One arginine stands out on this stretch of the target: it is the only arginine at the site, it sits in a helix, and beside it run strands lined with isoleucine, histidine and glutamate. The target is a DUF424 domain-containing protein from Candidatus Woesearchaeota, and the binder facing it is a minibinder of 89 residues. Every structure and every binding effect described here came out of a computer; none was measured at a bench.

Target sequence: MSFVVTRKDLPEGSILVITDKEVLGKVFVEGKKQLDLSKPFYHGEEKTIEKIKEEIKSTYILHLSGENSVSLGVELGLVDNNRIIWIQNVPHAEVVLEKWS
Starting binder: MLERLKKLLEKAKSSSRDERIDILDEIADIFDEHELTDKQKKFVEIMIDAGMLYRDEDGYLKPKEYSVEVYYAIENLVAYIRLLIAIVQ

Predicted complex (target, then binder):
Amino acid sequence: MSFVVTRKDLPEGSILVITDKEVLGKVFVEGKKQLDLSKPFYHGEEKTIEKIKEEIKSTYILHLSGENSVSLGVELGLVDNNRIIWIQNVPHAEVVLEKWS
Amino acid sequence: MLERLKKLLEKAKSSSRDERIDILDEIADIFDEHELTDKQKKFVEIMIDAGMLYRDEDGYLKPKEYSVEVYYAIENLVAYIRLLIAIVQ
């Protein structure tokens, strides 16, 4: 299981983007919903779960795409299952974390 | 620009879905009206890449409608405006 991670560092806080490697670069469409994972926004480096957990501690906004990435967010208590959006069986969630670094 | 953004932050805290789309449109207008710093341009690209905004045929920024990205932008708008204010200061 591989996670591709990128970080957008800002003065007030960070945006952390975590995407399953197997869905990166793909576009998913279902009705009026689109999830475009080909955008540069999602490009990054592979990181371990341990590194991800460390980076989450200083994260203000979290983007999760793919079954493994979203499941990680659920397991960590950061993502509510009823706020997950599914497109062609690919889950996506975006959450605000109350911590400020 | 800062004073307009602070007013939009307060408006966003108690806004409905339709009001939040209008707030995104005003944020887009603010970006189009000003000469932006490199950091501010980078944040505009983040918002476009996140699916909150797009550039129309004439190059003007507009809020996206009916996409998964705009859905979360509507839910998380206060957080995004707070980041923008920090960038502008």

That arginine is Arg83 of the target. Around it lay the target's Ile85, Ile87, His92 and Glu94. Further off, a greasy patch was built around the target's Leu10, Ile15 and Tyr60, and a third area held its Lys39 and Phe41. The binder covered all this with its third and fourth helices and the loop between them. In each round, changes were made to the best design so far, the template, and the result was compared with it.

The first round made three changes in the binder: Glu69 to Arg, Ala79 to Phe and Ala86 to Leu. Glu69, in the loop, formed a salt bridge with the target's Lys39. Ala79 and Ala86, both on helix 4, rested against the target's Tyr60, Ile61 and Val96, and against its Glu12. The trio was computed to be unfavorable, and the template stayed as it was. Arg69 turned to the target's His63 and His92, while Phe79 and Leu86 both reached its Trp100. Nearby, the binder's Leu83 lost its contacts with the target's Leu10 and Glu12, so the added bulk on helix 4 may have disturbed a packing that already fit.

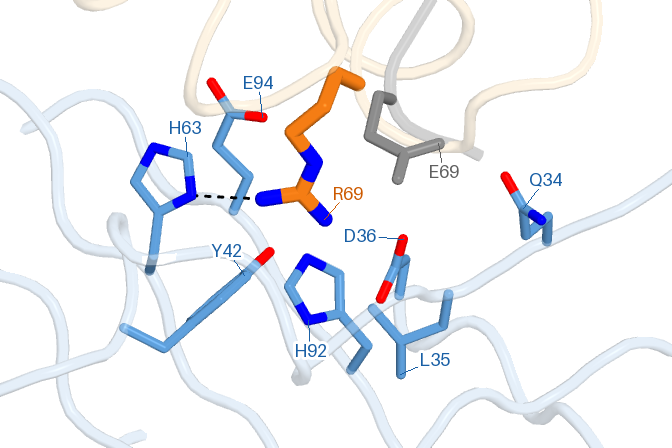
Glu69 to Arg in the binder, with the target's Gln34, Tyr42, His63, His92 and Glu94; the old side chain is gray, the new one orange and the target's residues blue. Throughout, dashed lines are the polar contacts of just the one model drawn; the text counts only contacts that most of the models share.

Round two changed one residue, Leu83 to Lys. On helix 4, Leu83 sat in the greasy patch, against the target's Leu10, Glu12, Ile15 and Tyr60. Predicted binding was weaker with lysine, and the template was kept. Lys83 still touched Leu10 and Tyr60 but no longer Ile15 or Glu12. The likely reason is that a charged group is poorly suited to a mostly nonpolar pocket.

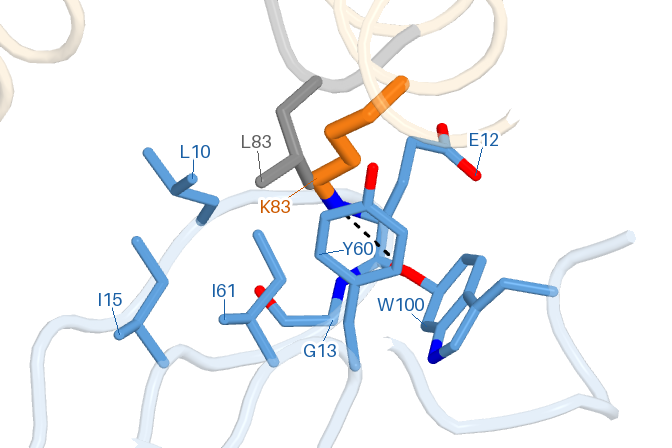
Leu83 to Lys in the binder, beside the target's Leu10, Glu12, Ile15 and Tyr60.

Next came Gly51 to Ala, Tyr72 to Lys and Leu83 to Ile together. Gly51 had only slight contact with the target's Lys39. Tyr72, in the loop, packed along the target's Ile85, His92, Ala93 and Glu94, and its side chain hydrogen-bonded to the backbone of Arg83 and His92. Leu83 filled the greasy patch as before. The combination underperformed the template in silico by a wide margin, and it was dropped. The model gave no dependable position for the new side chains, so their contacts can't be described. One possible contributor is Lys72, which would have brought positive charge close to the target's Arg83.

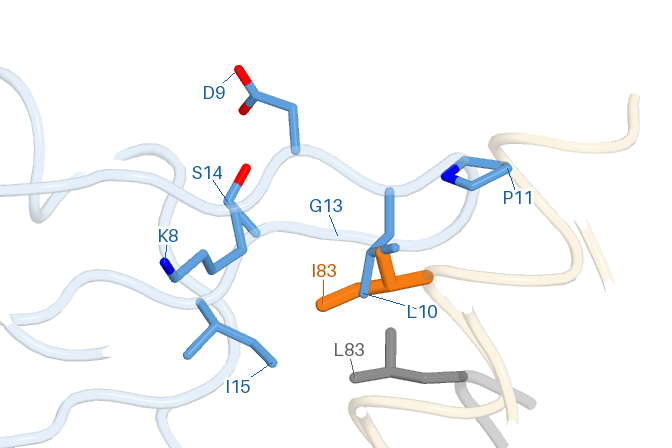
Leu83 to Ile in the binder, laid onto the earlier design's pose, with the target's Leu10, Pro11, Gly13 and Ile15.

The fourth round paired Val68 to Met with Glu75 to Trp. Val68, in the loop, packed on the target's Ile85 and Ile87, and Glu75, at the start of helix 4, held a salt bridge with Arg83. Expected affinity was about level with the template, which was retained. Met68 spread over the target's Lys33, Leu35, Ile85 and Ile87, and its backbone bonded with that of Gln34. Trp75 lay against Arg83 and Ile85. The wider packing may have roughly paid for the lost salt bridge.

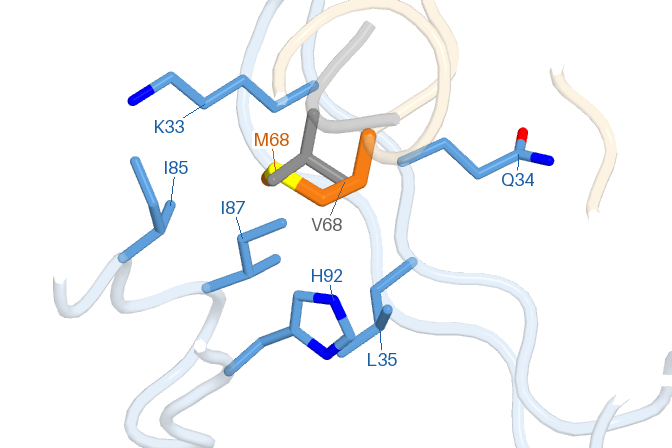
Val68 to Met in the binder, alongside the target's Lys33, Leu35, Ile85 and Ile87.

In round five, Val68 became His and Glu69 became Trp. In the template these were the valine on Ile85 and Ile87 and the glutamate paired with the target's Lys39. Again the computed effect was close to neutral, and the template did not move. His68 packed on the target's Leu35, Asp36 and His92 and hydrogen-bonded to Tyr42. Trp69 packed on Phe41, His63 and Glu94, and also bonded to Tyr42. Aromatic contact may have stood in for the lost charge pair, though two changes at once leave that unsettled.

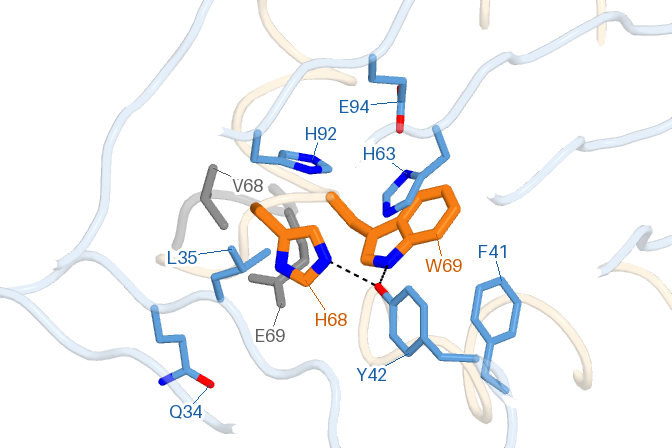
Val68 to His and Glu69 to Trp in the binder, near the target's Leu35, Phe41, Tyr42, His63 and His92.

Round six combined Ala50 to Pro, Val68 to Thr and Ile87 to Val. Ala50, on helix 3, rested on the target's Phe41; Val68 kept its place on the two isoleucines; Ile87, near the end of helix 4, touched Leu10. This set was expected to reduce affinity severely, so the template remained. No trustworthy pose came with it. Proline often disrupts a helix, which could account for much of the drop, but the three changes were never separated.

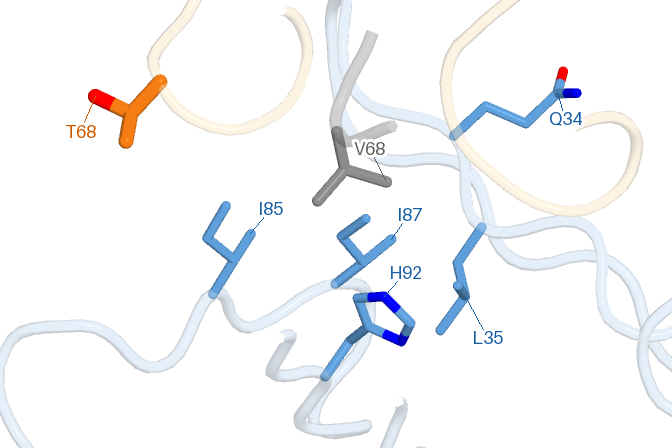
Val68 to Thr in the binder, laid onto the earlier design's pose, facing the target's Leu35, Ile85, Ile87 and His92.

Then helix 3 was altered twice, Phe43 to His and Ile46 to Leu. Phe43 packed on the target's Leu10, and Ile46 on the aliphatic part of its Lys8. The pair was computed to be unfavorable and was not carried forward. Leu46 kept Lys8 and added Phe41, whereas His43 made only faint contact with Leu10. Losing nonpolar surface at position 43 is the more likely cause.

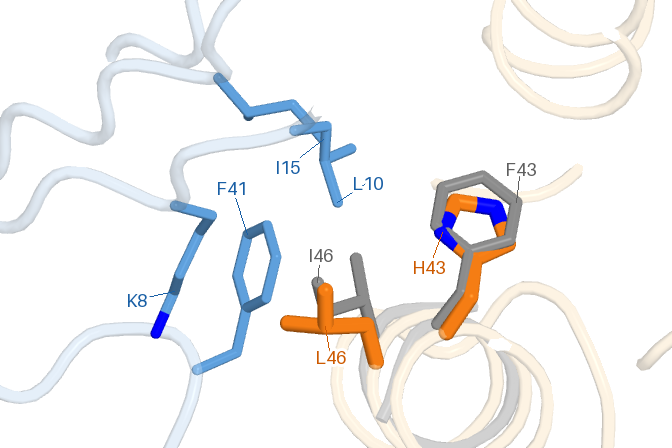
Phe43 to His and Ile46 to Leu in the binder, by the target's Lys8, Leu10 and Phe41.

Round eight joined Phe43 to Leu with Leu83 to Tyr. Both old residues packed on the target's Leu10, and Leu83 also covered Glu12, Ile15 and Tyr60. Predicted binding was weaker, and the template held. Tyr83 kept Leu10, Glu12 and Tyr60 and gained a side-chain hydrogen bond to the backbone of Gly13, but it lost Ile15. Leu43 hardly met Leu10. Reduced nonpolar contact may be the common thread, with the blame impossible to divide.

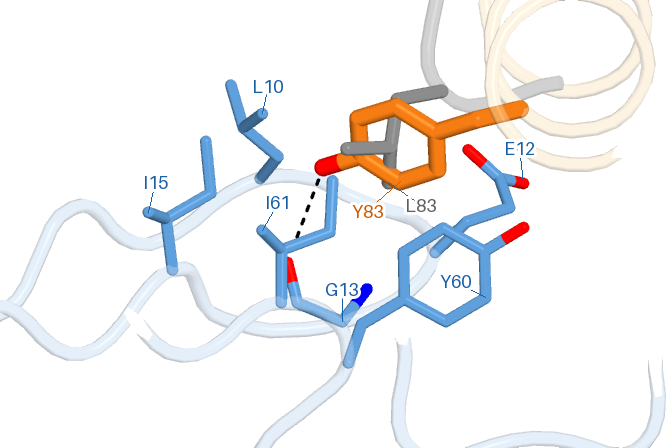
Leu83 to Tyr in the binder, among the target's Leu10, Glu12, Gly13, Ile15 and Tyr60.

The ninth round changed Tyr80 to Leu and Arg82 to Trp, both on helix 4. Tyr80 packed on the target's Ile61 and hydrogen-bonded to its His63, while Arg82 just brushed Glu12 and Tyr60. In silico, the double change fell far below the template, which was kept. The new side chains had no reliable placement. Leucine has no hydroxyl to bond with His63, which may have contributed.

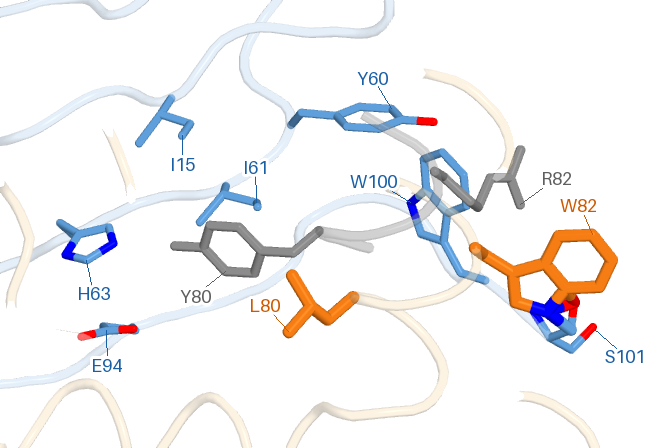
Tyr80 to Leu and Arg82 to Trp in the binder, with the target's Tyr60, Ile61, His63 and Trp100.

In round ten, Asp49 and Glu75 both became Arg. Asp49, on helix 3, packed on the target's Phe41, and its backbone bonded to Lys39. Glu75 held the salt bridge with Arg83. The outcome was computed to be strongly unfavorable, and the changes were discarded. The interface could not be modelled with confidence. Repulsion is a reasonable suspect, since both changes put positive charge near a positively charged target residue.

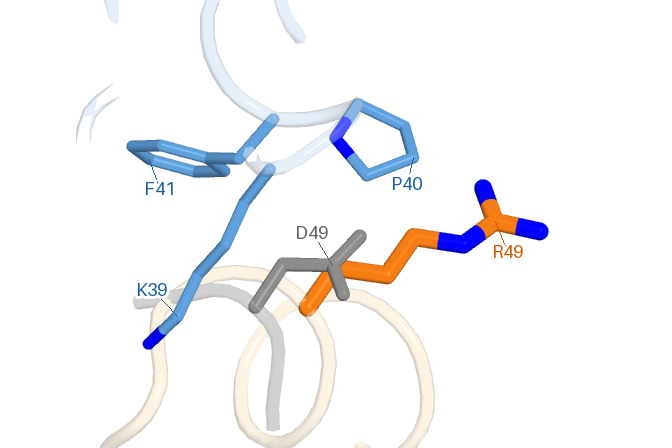
Asp49 to Arg in the binder, next to the target's Lys39, Pro40 and Phe41.

Round eleven was a single change, Arg82 to Asn, at the position that only grazed the target's Glu12 and Tyr60. Expected affinity barely differed, and the template stayed in place. Asn82 touched Tyr60 just as lightly. A residue with so little contact probably had little to lose.

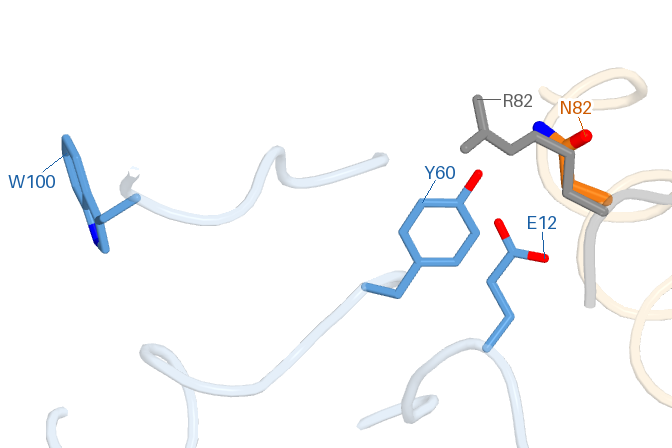
Arg82 to Asn in the binder, near the target's Glu12, Tyr60 and Trp100.

Another lone change followed, Tyr72 to Ser. This was the loop tyrosine packed along Ile85, His92, Ala93 and Glu94, with its side chain bonded to the backbone of Arg83 and His92. The serine version outperformed the template in silico and became the new template. Ser72 itself had only faint contact with the same strand. Elsewhere, the binder's Lys39 gained a salt bridge with the target's Glu12, while the binder's Glu75 lost its own with Arg83. These contacts don't explain the gain.

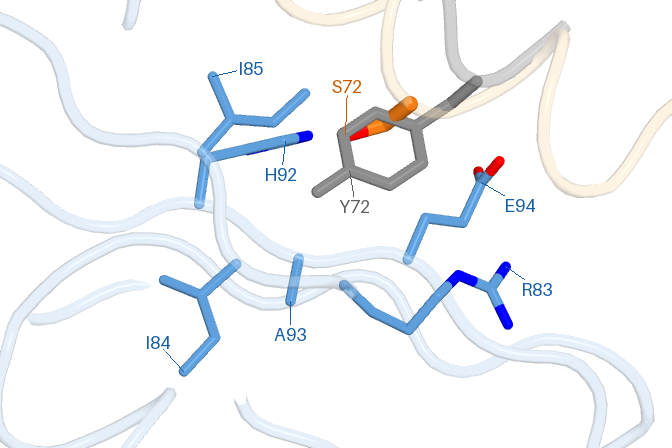
Tyr72 to Ser in the binder, beside the target's Arg83, Ile85, His92 and Glu94.

Round thirteen changed Gln40 to Glu, Tyr66 to Phe and Asn76 to Val. Gln40 had no lasting contact with the target. Tyr66, in the loop, packed on the target's Lys32, and its backbone bonded with that of Gln34. Asn76, on helix 4, hydrogen-bonded to Arg83 and Glu94 and packed on Val96. Predicted binding was stronger, and all three changes entered the template. Phe66 kept both of its predecessor's contacts, and Val76 packed on Glu94 and Val96 without the hydrogen bonds. The salt bridge between the binder's Glu75 and Arg83 returned. A nonpolar side chain beside Val96 may have helped, but no single change can claim the gain.

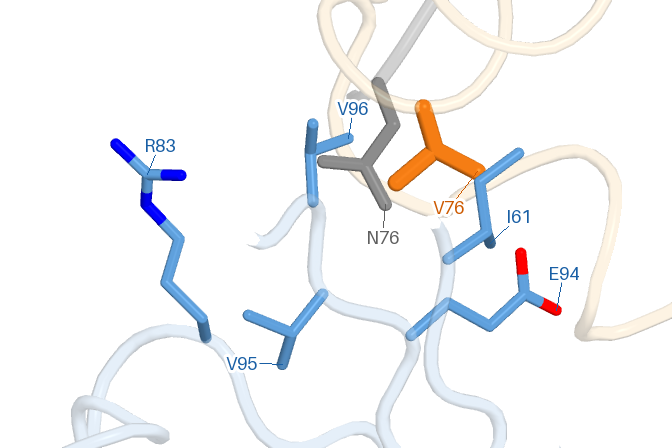
Asn76 to Val in the binder, close to the target's Arg83, Glu94 and Val96.

Next, Glu69 became Phe and Ile87 became Val. By now Glu69 hydrogen-bonded to the target's Tyr42 and packed on Glu94, and Ile87 packed on Pro11. The pair was computed to be favorable and was taken into the template. Phe69 met Glu94 only lightly, and Val87 stayed on Pro11. On helix 3, Ile46 now reached Phe41, and the side chain of Asp49 bonded to that residue's backbone. The new side chains' own contacts don't account for the improvement.

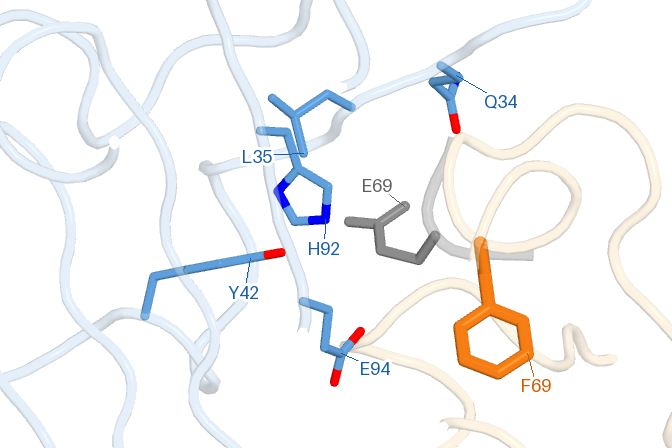
Glu69 to Phe in the binder, around the target's Gln34, Tyr42, His92 and Glu94.

Round fifteen brought Val68 to Leu, Arg82 to Tyr and Ala86 to Met. Val68 packed on the target's Leu35, Ile85, Ile87 and His92, with a backbone bond to Gln34. Arg82 grazed Tyr60, and Ala86 lay on Pro11 and Glu12. The trio was expected to reduce affinity sharply, and the template was left alone. Leu68 lost Ile85 and the backbone bond, Tyr82 packed on Tyr60, and Met86 gave up Pro11. The larger side chains may have fit less well, though which one mattered most is unknown.

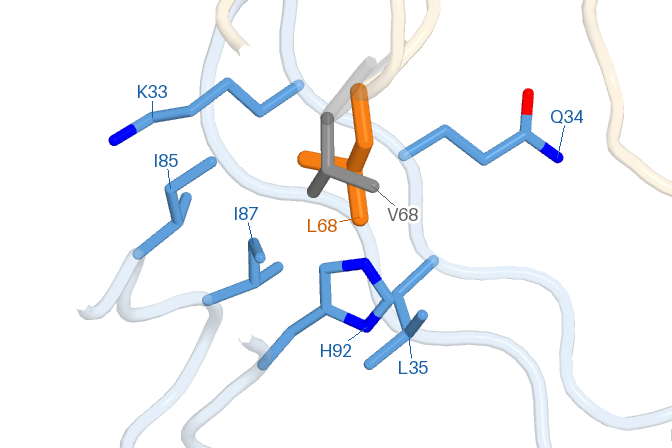
Val68 to Leu in the binder, against the target's Lys33, Gln34, Leu35, Ile85 and Ile87.

Round sixteen changed Phe66 to Ile, Val68 to Gly and Val87 to His. They started from the phenylalanine on Lys32, the valine on the strand residues, and the valine on Pro11. The result underperformed the template by a large margin and was rejected. Ile66, Gly68 and His87 each made only weak contact, and the neighboring Tyr71 lost Lys33 and Ile85. The broad loss of packing is a plausible reason.

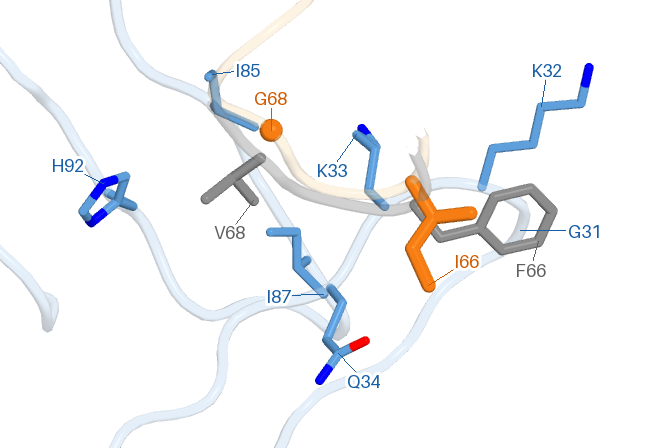
Val68 to Gly and Phe66 to Ile in the binder, near the target's Lys32, Lys33, Gln34, Ile85 and Ile87.

The best design overall was therefore the template from round fourteen, predicted to bind far better than the start. It carried Glu40, Phe66, Phe69, Ser72, Val76 and Val87.

Final binder: MLERLKKLLEKAKSSSRDERIDILDEIADIFDEHELTDKEKKFVEIMIDAGMLYRDEDGYLKPKEFSVFVYSAIEVLVAYIRLLIAVVQ

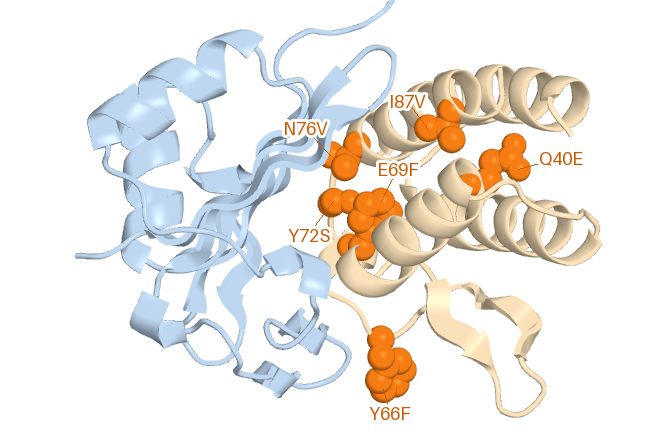
The whole final complex, with the target in pale blue, the binder in pale orange, and the side chains that differ from the start as orange spheres.

What, then, did the predictions favor against this target? At the greasy patch, they favored leucine at binder position 83: lysine alone was worse, and isoleucine and tyrosine sat in losing combinations. Phenylalanine at 43 also looked worth keeping, since histidine and leucine both lost most of the contact with Leu10, again in mixed rounds. Small alanines at 79 and 86 suited the close helix; the larger replacements appeared only in losing sets.

In the loop, valine at 68 was the safest choice. Methionine and histidine came out level in pairs, while threonine, leucine and glycine belonged to sets that fell far behind. Position 72 did better with small serine than with tyrosine, and that change stood alone. Position 69 tolerated aromatic residues, and its salt bridge with Lys39 was not essential.

Near Arg83 and Lys39 of the target, the predictions favored acidic residues at 75 and 49 and gave reason to avoid arginine there, though both arginines were tried together. Glu75 was not strictly required, since tryptophan held level beside Met68. Tyrosine at 80 and a nonpolar residue at 76 looked sensible, with less certainty. Position 82 mattered little when asparagine replaced arginine, but bulky aromatics there appeared only in failing combinations.